Student: The target is a BTB domain-containing protein from Penicillium.

Target sequence: MSDIDEDVGHTLVHFLYTGGYETISSPLDEGISDLAREYKRSVLVYHASRTWGLTDLEVLSQQKMLHLDEELPVLGILRIMRDIFSSLPTGETWLPDYIQGNLQRSLRPNDPGLGLQEFYSVIGQDHHFDNAVMKMIIEMLSIRIFSMKEQQGQSLPAN

Starting binder: NMSKLEMAEIALKKSKKAYKEYQKVAKKADDDDDDEEDKKRIRFLFQRIFFYLLIVYILLDIIN

Predicted complex (target, then binder):
């Protein structure tokens, strides 16, 4: 019933035949929804590539995710990640680092892109994802505090 | 008189401590999963971790 499942199936079959990454395009779609749809598809292809051990497809889908993600709201990215996070193989390292990078973009002090109230709408539904995200936030805030302490030390006059 | 950065550091330490306890209780609940007290404890720890992280975020935003 999902158009996304059909799209992922096409990309997977095309890759198995050719070694390339190809997607079904719809001539009737709006441009903004096309970008979000294409991004979600790249995440689901990544998930399938990890499930079936298709290393070359994994790299292609990673490249697609990295190409598209700067144009999307981080909360939307997090909602997609929440839905697939618990079904990935154990020992997953690339996706947590990828998620942390997107969180860091949203937690920048000069850009209030991620509202903490809005963040609550994503957290609390899957405790494996919650655990990973809280670990990421703790690590990022630890680094930020350390950096601010170093800046205070560096701001003292050497004279 | 404690600086905002010092307060943020203390709040972060409290969140880390609660996070370690959260990990232990959440793992036990997944394994033994009939205990309503474990589910209540997990929810309490989650809220406490997030509360301290919110305090850290606000304090660092004010400093900046």
């Amino acid at each position: 019933m999902s158009d996304i499942d059909e799209d992922v199936g096409h990309t997977l079959v095309h890759f198995l035949y050719t070694g390339g990454y190809e997607t079904i395009s719809s001539p009737l779609d709006e441009g903004i929804s096309d970008l979000a749809r294409e991004y979600k598809r790249s995440v689901l292809v990544y998930h399938a590539s990890r499930t079936w051990g298709l290393t070359d497809l994994e790299v292609l889908s990673q490249q697609k995710m990295l190409h598209l993600d700067e144009e999307l709201p981080v909360l939307g990215i997090l909602r997609i990640m929440r839905d697939i996070f618990s079904s990935l193989p154990t020992g997953e390292t690339w996706l947590p680092d990828y998620i942390q990078g997107n969180l860091q973009r949203s937690l920048r002090p000069n850009d209030p892109g991620l509202g903490l109230q809005e963040f609550y709408s994503v957290i609390g539904q899957d405790h494996h994802f919650d655990n990973a995200v809280m670990k990421m936030i703790i690590e990022m805030l630890s680094i930020r505090i350390f950096s601010m302490k170093e800046q205070q030390g560096q701001s003292l006059p050497a004279n | 008189n404690m600086s905002k950065l010092e307060m943020a550091e203390i709040a972060l330490k409290k969140s880390k401590k609660a996070y370690k306890e959260y990990q232990k209780v959440a793992k036990k609940a997944d394994d033994d999963d009939d205990d309503e007290e474990d589910k209540k404890r997990i929810r309490f720890l989650f809220q406490r971790i997030f509360f301290y992280l919110l305090i850290v975020y606000i304090l660092l935003d004010i400093i900046n």

Tutor: All structures and binding effects here are computed estimates that would need confirming by experiment.

Student: What is the expected outcome of the binder edits A8R, L12F and L53T?

Tutor: Probably much weaker binding. On the binder's first helix, A8 grazes target I145 and L12 lies against I138, L141, S142 and I145. On its second, L53 meets target I137, I138 and L141. The mutant has no reliable pose, but added charge, bulk and polarity could each disturb this greasy patch.

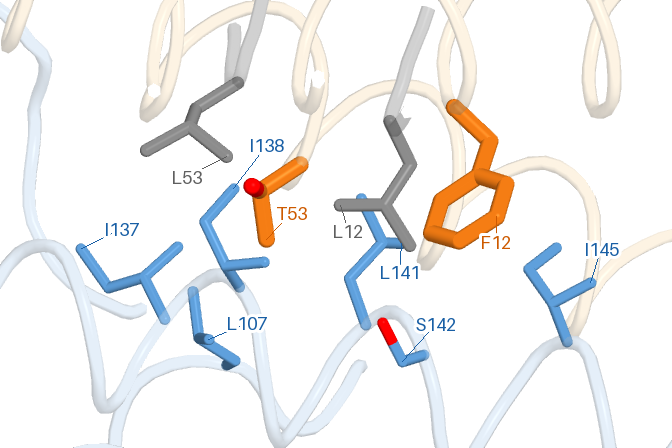
L12F and L53T by target I138, L141 and I145, with old side chains gray, new ones orange and target residues blue. Dashes in these pictures mark polar contacts in a single prediction; the text counts only contacts that most of the models share.

Student: Do L12M and I49M improve on the baseline?

Tutor: No, predicted binding is on a par. M12 keeps target L141 and I145, while second-helix M49 touches target M134 as isoleucine does. Flexible, nonpolar methionine seems an adequate substitute.

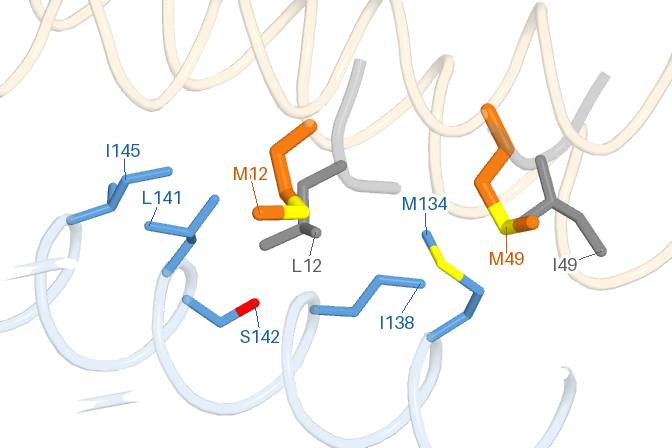
L12M and I49M near target M134, L141 and I145.

Student: Tighter or looser with Y22E, D30T and Y57F?

Tutor: Neither, in the prediction. On the first helix, E22 trades packing on target N131 for a hydrogen bond to H127, while T30 loses its bond to that histidine, so they may offset. Second-helix F57 keeps target L107 but leaves L116.

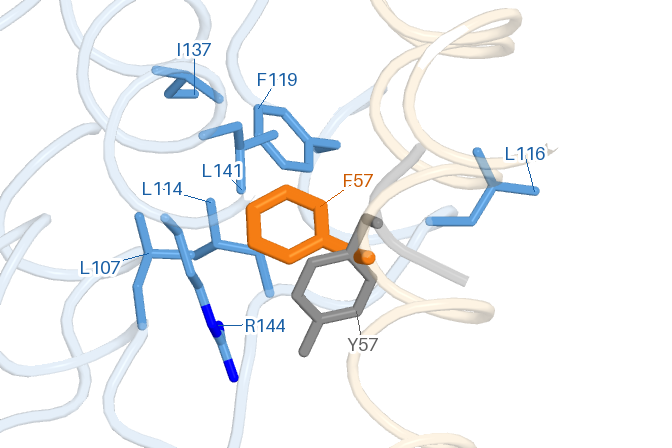
Y57F near target L107 and L116.

Student: What should Y19M and D30Y do?

Tutor: Probably leave binding unchanged. First-helix M19 preserves the packing on target N131, M134, K135 and I138 but loses the hydrogen bonds to N131, and Y30 lets go of target H127. New bonds from binder Y22 and Q23 to those residues may compensate.

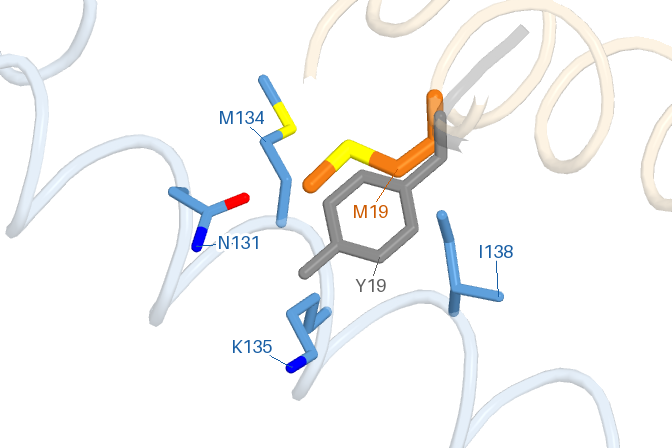
Y19M beside target N131, M134, K135 and I138.

Student: Do Y19E and L54H beat the baseline?

Tutor: No, computed binding is similar. E19 retains only target K135 and I138, and second-helix H54 takes over leucine's contact with target L116. Both sites appear to tolerate polar side chains.

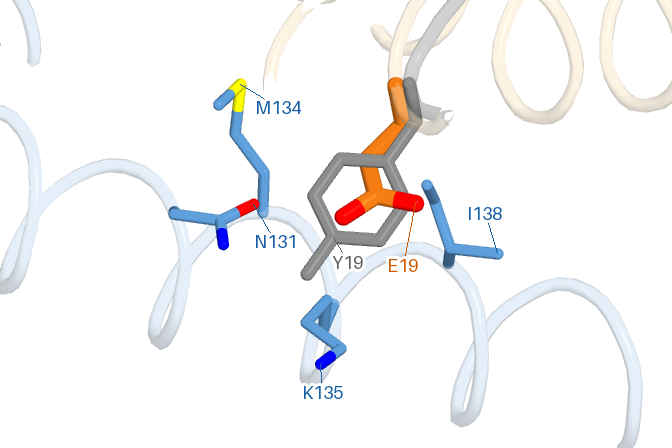
Y19E beside target K135 and I138.

Student: Tighter or looser after Y22F and Q47H?

Tutor: Tighter, as modelled, so this mutant becomes the baseline. Without its hydroxyl, ring 22 extends its packing from target N131 to H127 and M134. On the second helix, Q47 has no lasting contact, whereas H47 rests against target Y120 and hydrogen-bonds to it. Either gain could be responsible.

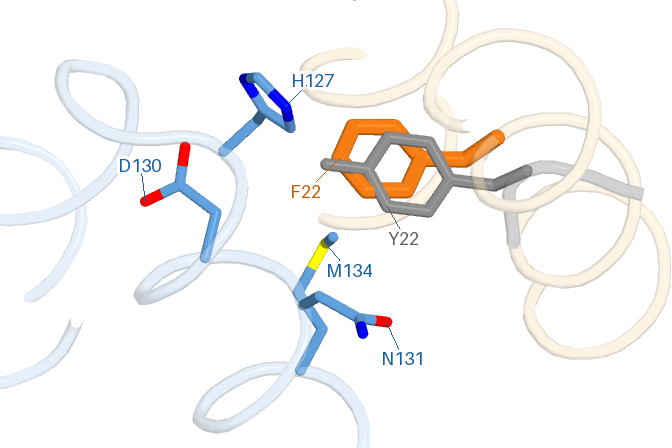
Y22F among target H127, N131 and M134.

Student: What is expected from L12A, Q23E and L53M?

Tutor: Probably far weaker binding, with no dependable pose. Alanine may leave a hollow where L12 meets target I138, S142 and I145. Methionine reshapes the contact with target I137 and I138, and E23 puts a charge where first-helix glutamine bonds to target N131. Their effects can't be separated.

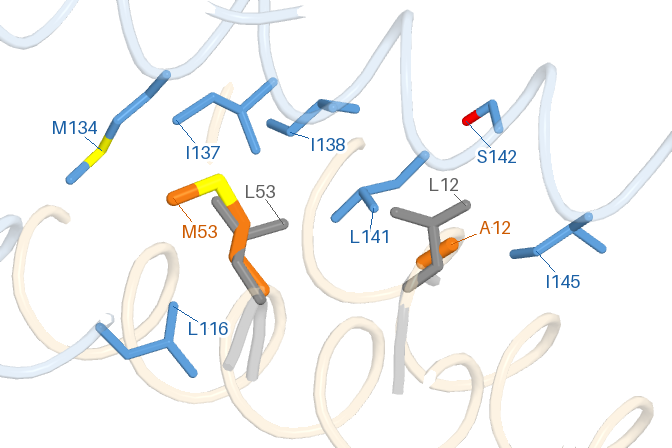
L53M and L12A facing target I137, I138 and I145.

Student: Are K16L, R43K and L60M an improvement on the baseline?

Tutor: No, predicted binding falls sharply. First-helix K16 lies on target I138, which the shorter leucine only brushes. On the second helix, neither residue at 43 holds a contact. M60 keeps target R144, I145 and M148 and adds L141, but loses a backbone hydrogen bond to R144. These modest changes don't fully explain the drop.

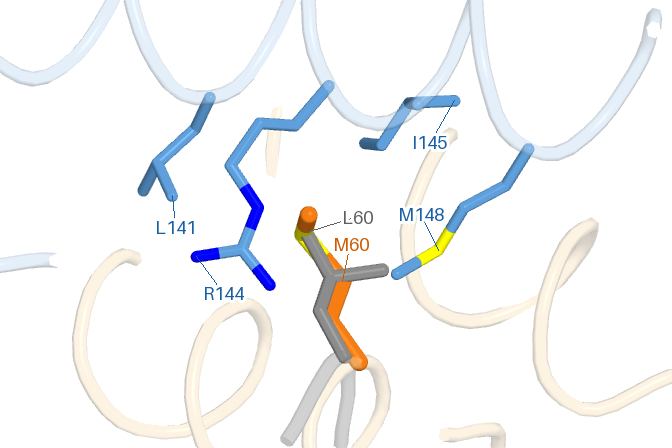
L60M against target L141, R144, I145 and M148.

Student: Tighter or looser with Y19H, F46L and Y57K?

Tutor: Tighter by prediction, and all three edits enter the baseline. H19 retains a hydrogen bond to target N131. Second-helix L46 keeps target D130 and M134, shedding Y120, I123 and G124. K57 leaves target G115 and L116, stays on L107 and bonds to the D111 backbone, while binder D61 gains a salt bridge to target R144. Lysine's greasy stem and charged tip plausibly suit this loop, though the credit may be shared.

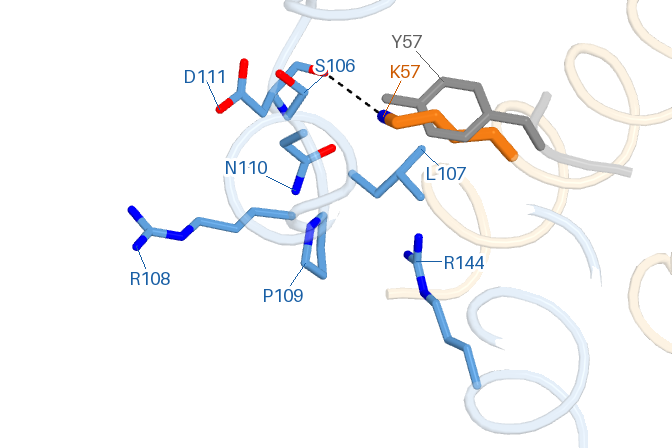
Y57K by target L107, D111 and R144.

Student: What is the likely outcome of F22M, I49L and K57L?

Tutor: Probably diminished binding. M22 keeps target N131 but loses H127, and L49 stays on target M134. L57 shifts to target L141, giving up L107 and the D111 bond, which its side chain cannot make. The losses at 22 and 57 are the likelier causes.

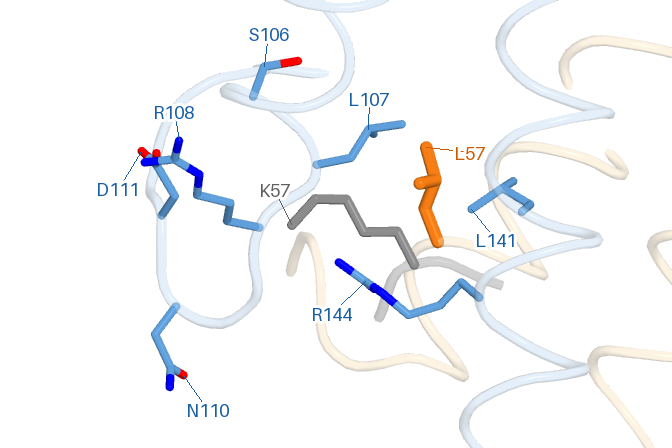
K57L near target L107, D111 and L141.

Student: Do A26E and L54Y outperform the baseline?

Tutor: No, modelled binding is comparable. First-helix residue 26 still touches target H127, and 54 still touches target L116. The larger side chains find no new partners, and binder F22 and D30 lose H127.

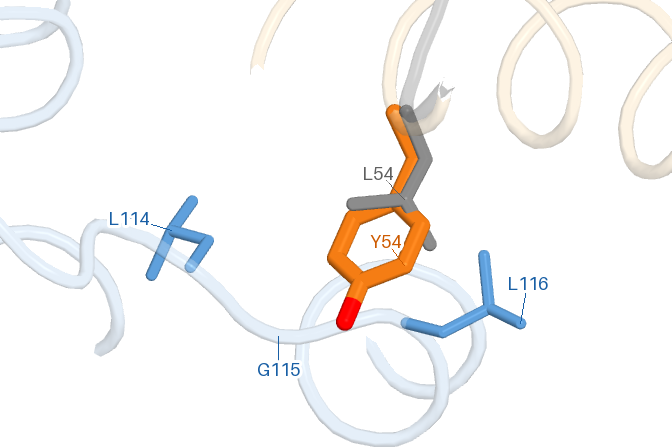
L54Y beside target L116.

Student: Tighter or looser after F22V and V56E?

Tutor: Predicted to be much looser. V22 loses target H127 and scarcely reaches N131. Second-helix V56 rests on target L141, and E56 lies against both L141 and I145. A charge on that nonpolar surface is probably costly, as may be losing the ring.

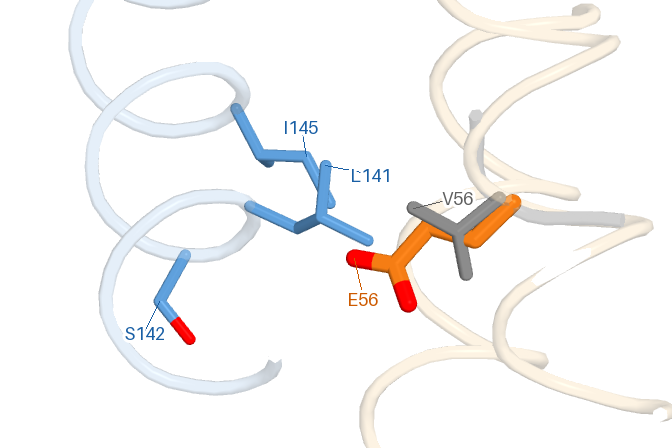
V56E against target L141 and I145.

Student: What is expected of F50R and L54Q?

Tutor: Probably unchanged binding. Second-helix F50 spans target F119, Y120, I123, M134 and I137, yet R50 keeps only Y120. Q54 remains on target L116. The contacts don't explain why losing so much packing costs so little.

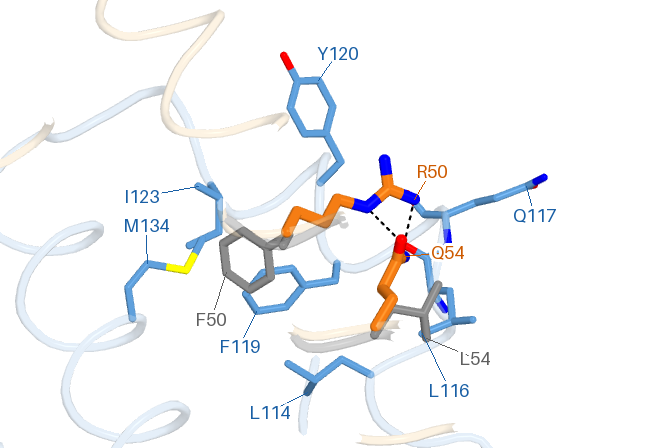
F50R and L54Q near target L116, F119 and Y120.

Student: Do D30P and L46A improve on the baseline?

Tutor: No, predicted binding holds level. P30 forfeits hydrogen bonds to target H127 and H128, and A46 only skims target D130 and M134, where leucine sits closely. Those contacts look dispensable.

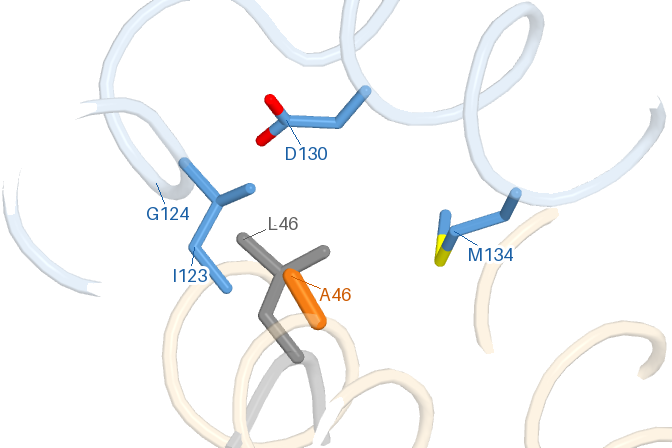
L46A near target I123, D130 and M134.

Student: Tighter or looser with A8L and K57N?

Tutor: Far looser, the prediction says. L8 presses on target I145 and M148, where alanine hardly reaches, and binder E9 and L60 lose I145, which suggests crowding. The shorter N57 loses the target D111 bond and only grazes L107. Either edit could be costly.

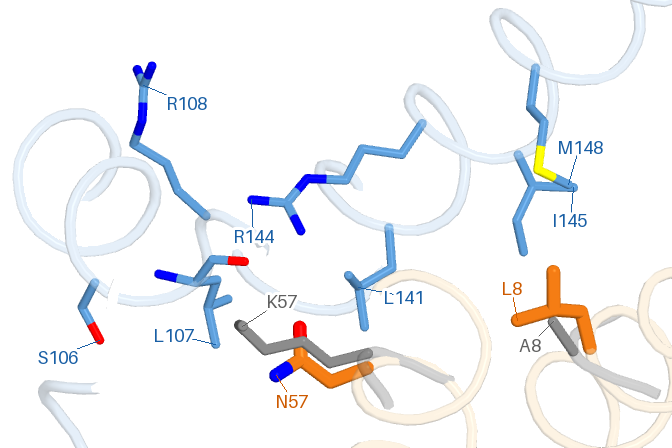
K57N and A8L near target L107, I145 and M148.

Student: What should follow from H19F, F50L and D61N?

Tutor: Probably little change in binding. F19 swaps its hydrogen bond to target N131 for packing, and L50 keeps the phenylalanine's partners except target I137. Near the second helix's end, N61 replaces the salt bridge to target R144 with a hydrogen bond and binds the P109 and D111 backbone instead of N110. The charge seems optional.

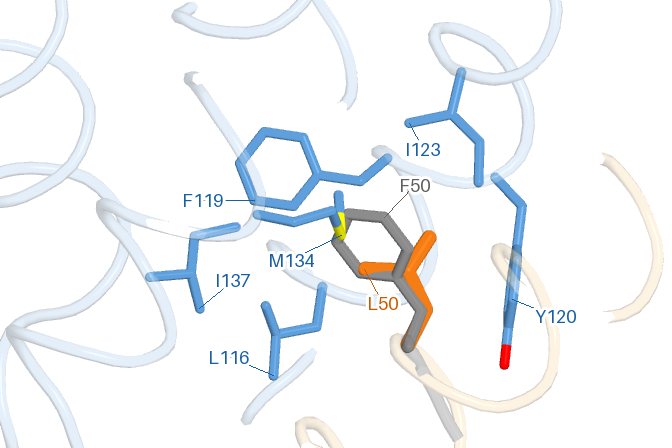
F50L among target F119, Y120, I123 and M134.

Student: Are F51M, D61Q and I63F better than the baseline?

Tutor: No, computed binding declines. On the second helix, M51 loses a faint contact with target Y120, and F63 settles more firmly on target M148. Q61 keeps target P109 but loses its links to N110 and R144. Since asparagine is tolerated, glutamine may simply be too long.

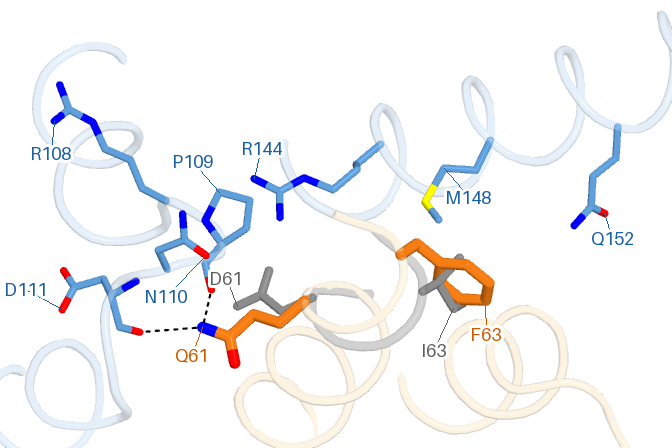
D61Q and I63F near target P109, R144 and M148.

Student: Tighter or looser after L12M and A26N?

Tutor: Neither is predicted. M12 exchanges target S142 for I138 and L141 while keeping I145, and N26 adds a hydrogen bond to target H127. Binder H19 loses target M134, perhaps cancelling any gain.

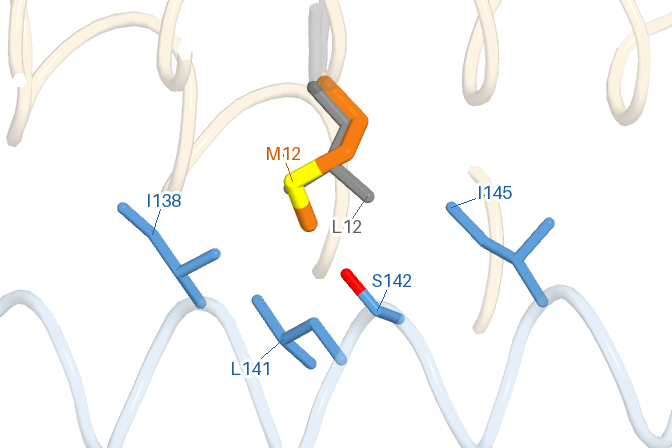
L12M against target I138, L141 and I145.

Student: Which design comes out best overall?

Tutor: The one carrying Y19H, Y22F, F46L, Q47H and Y57K, predicted to bind far better than the start, with a confidently modelled interface.

Final binder: NMSKLEMAEIALKKSKKAHKEFQKVAKKADDDDDDEEDKKRIRFLLHRIFFYLLIVKILLDIIN

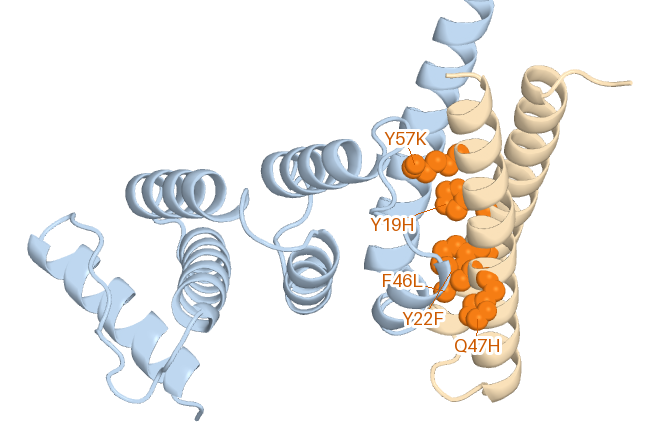
The final complex, with the target pale blue, the binder pale orange and side chains that differ from the start as orange spheres.

Student: What does this target want from a binder?

Tutor: The predictions favor nonpolar side chains along the target helix bearing I137, I138, L141, I145 and M148: binder L5, L53, V56 and L60, leucine or methionine at 12, and a small residue at 8. The long K16 is worth keeping against target I138.

Around that strip, they favor binder F22 by target H127 and N131, H47 on target Y120, K57 reaching the target's D111 backbone, and a short aspartate or asparagine at 61 for target R144 and the nearby loop. Binder positions 19, 26, 30, 46, 50 and 54 are more forgiving.

They argue against charge at 56, bulk at 8, big size changes at 12, replacing leucine at 53 or 60, valine at 22, and leucine or asparagine in place of K57. Each warning comes from mutants with several edits, so the blame on any single residue remains an inference.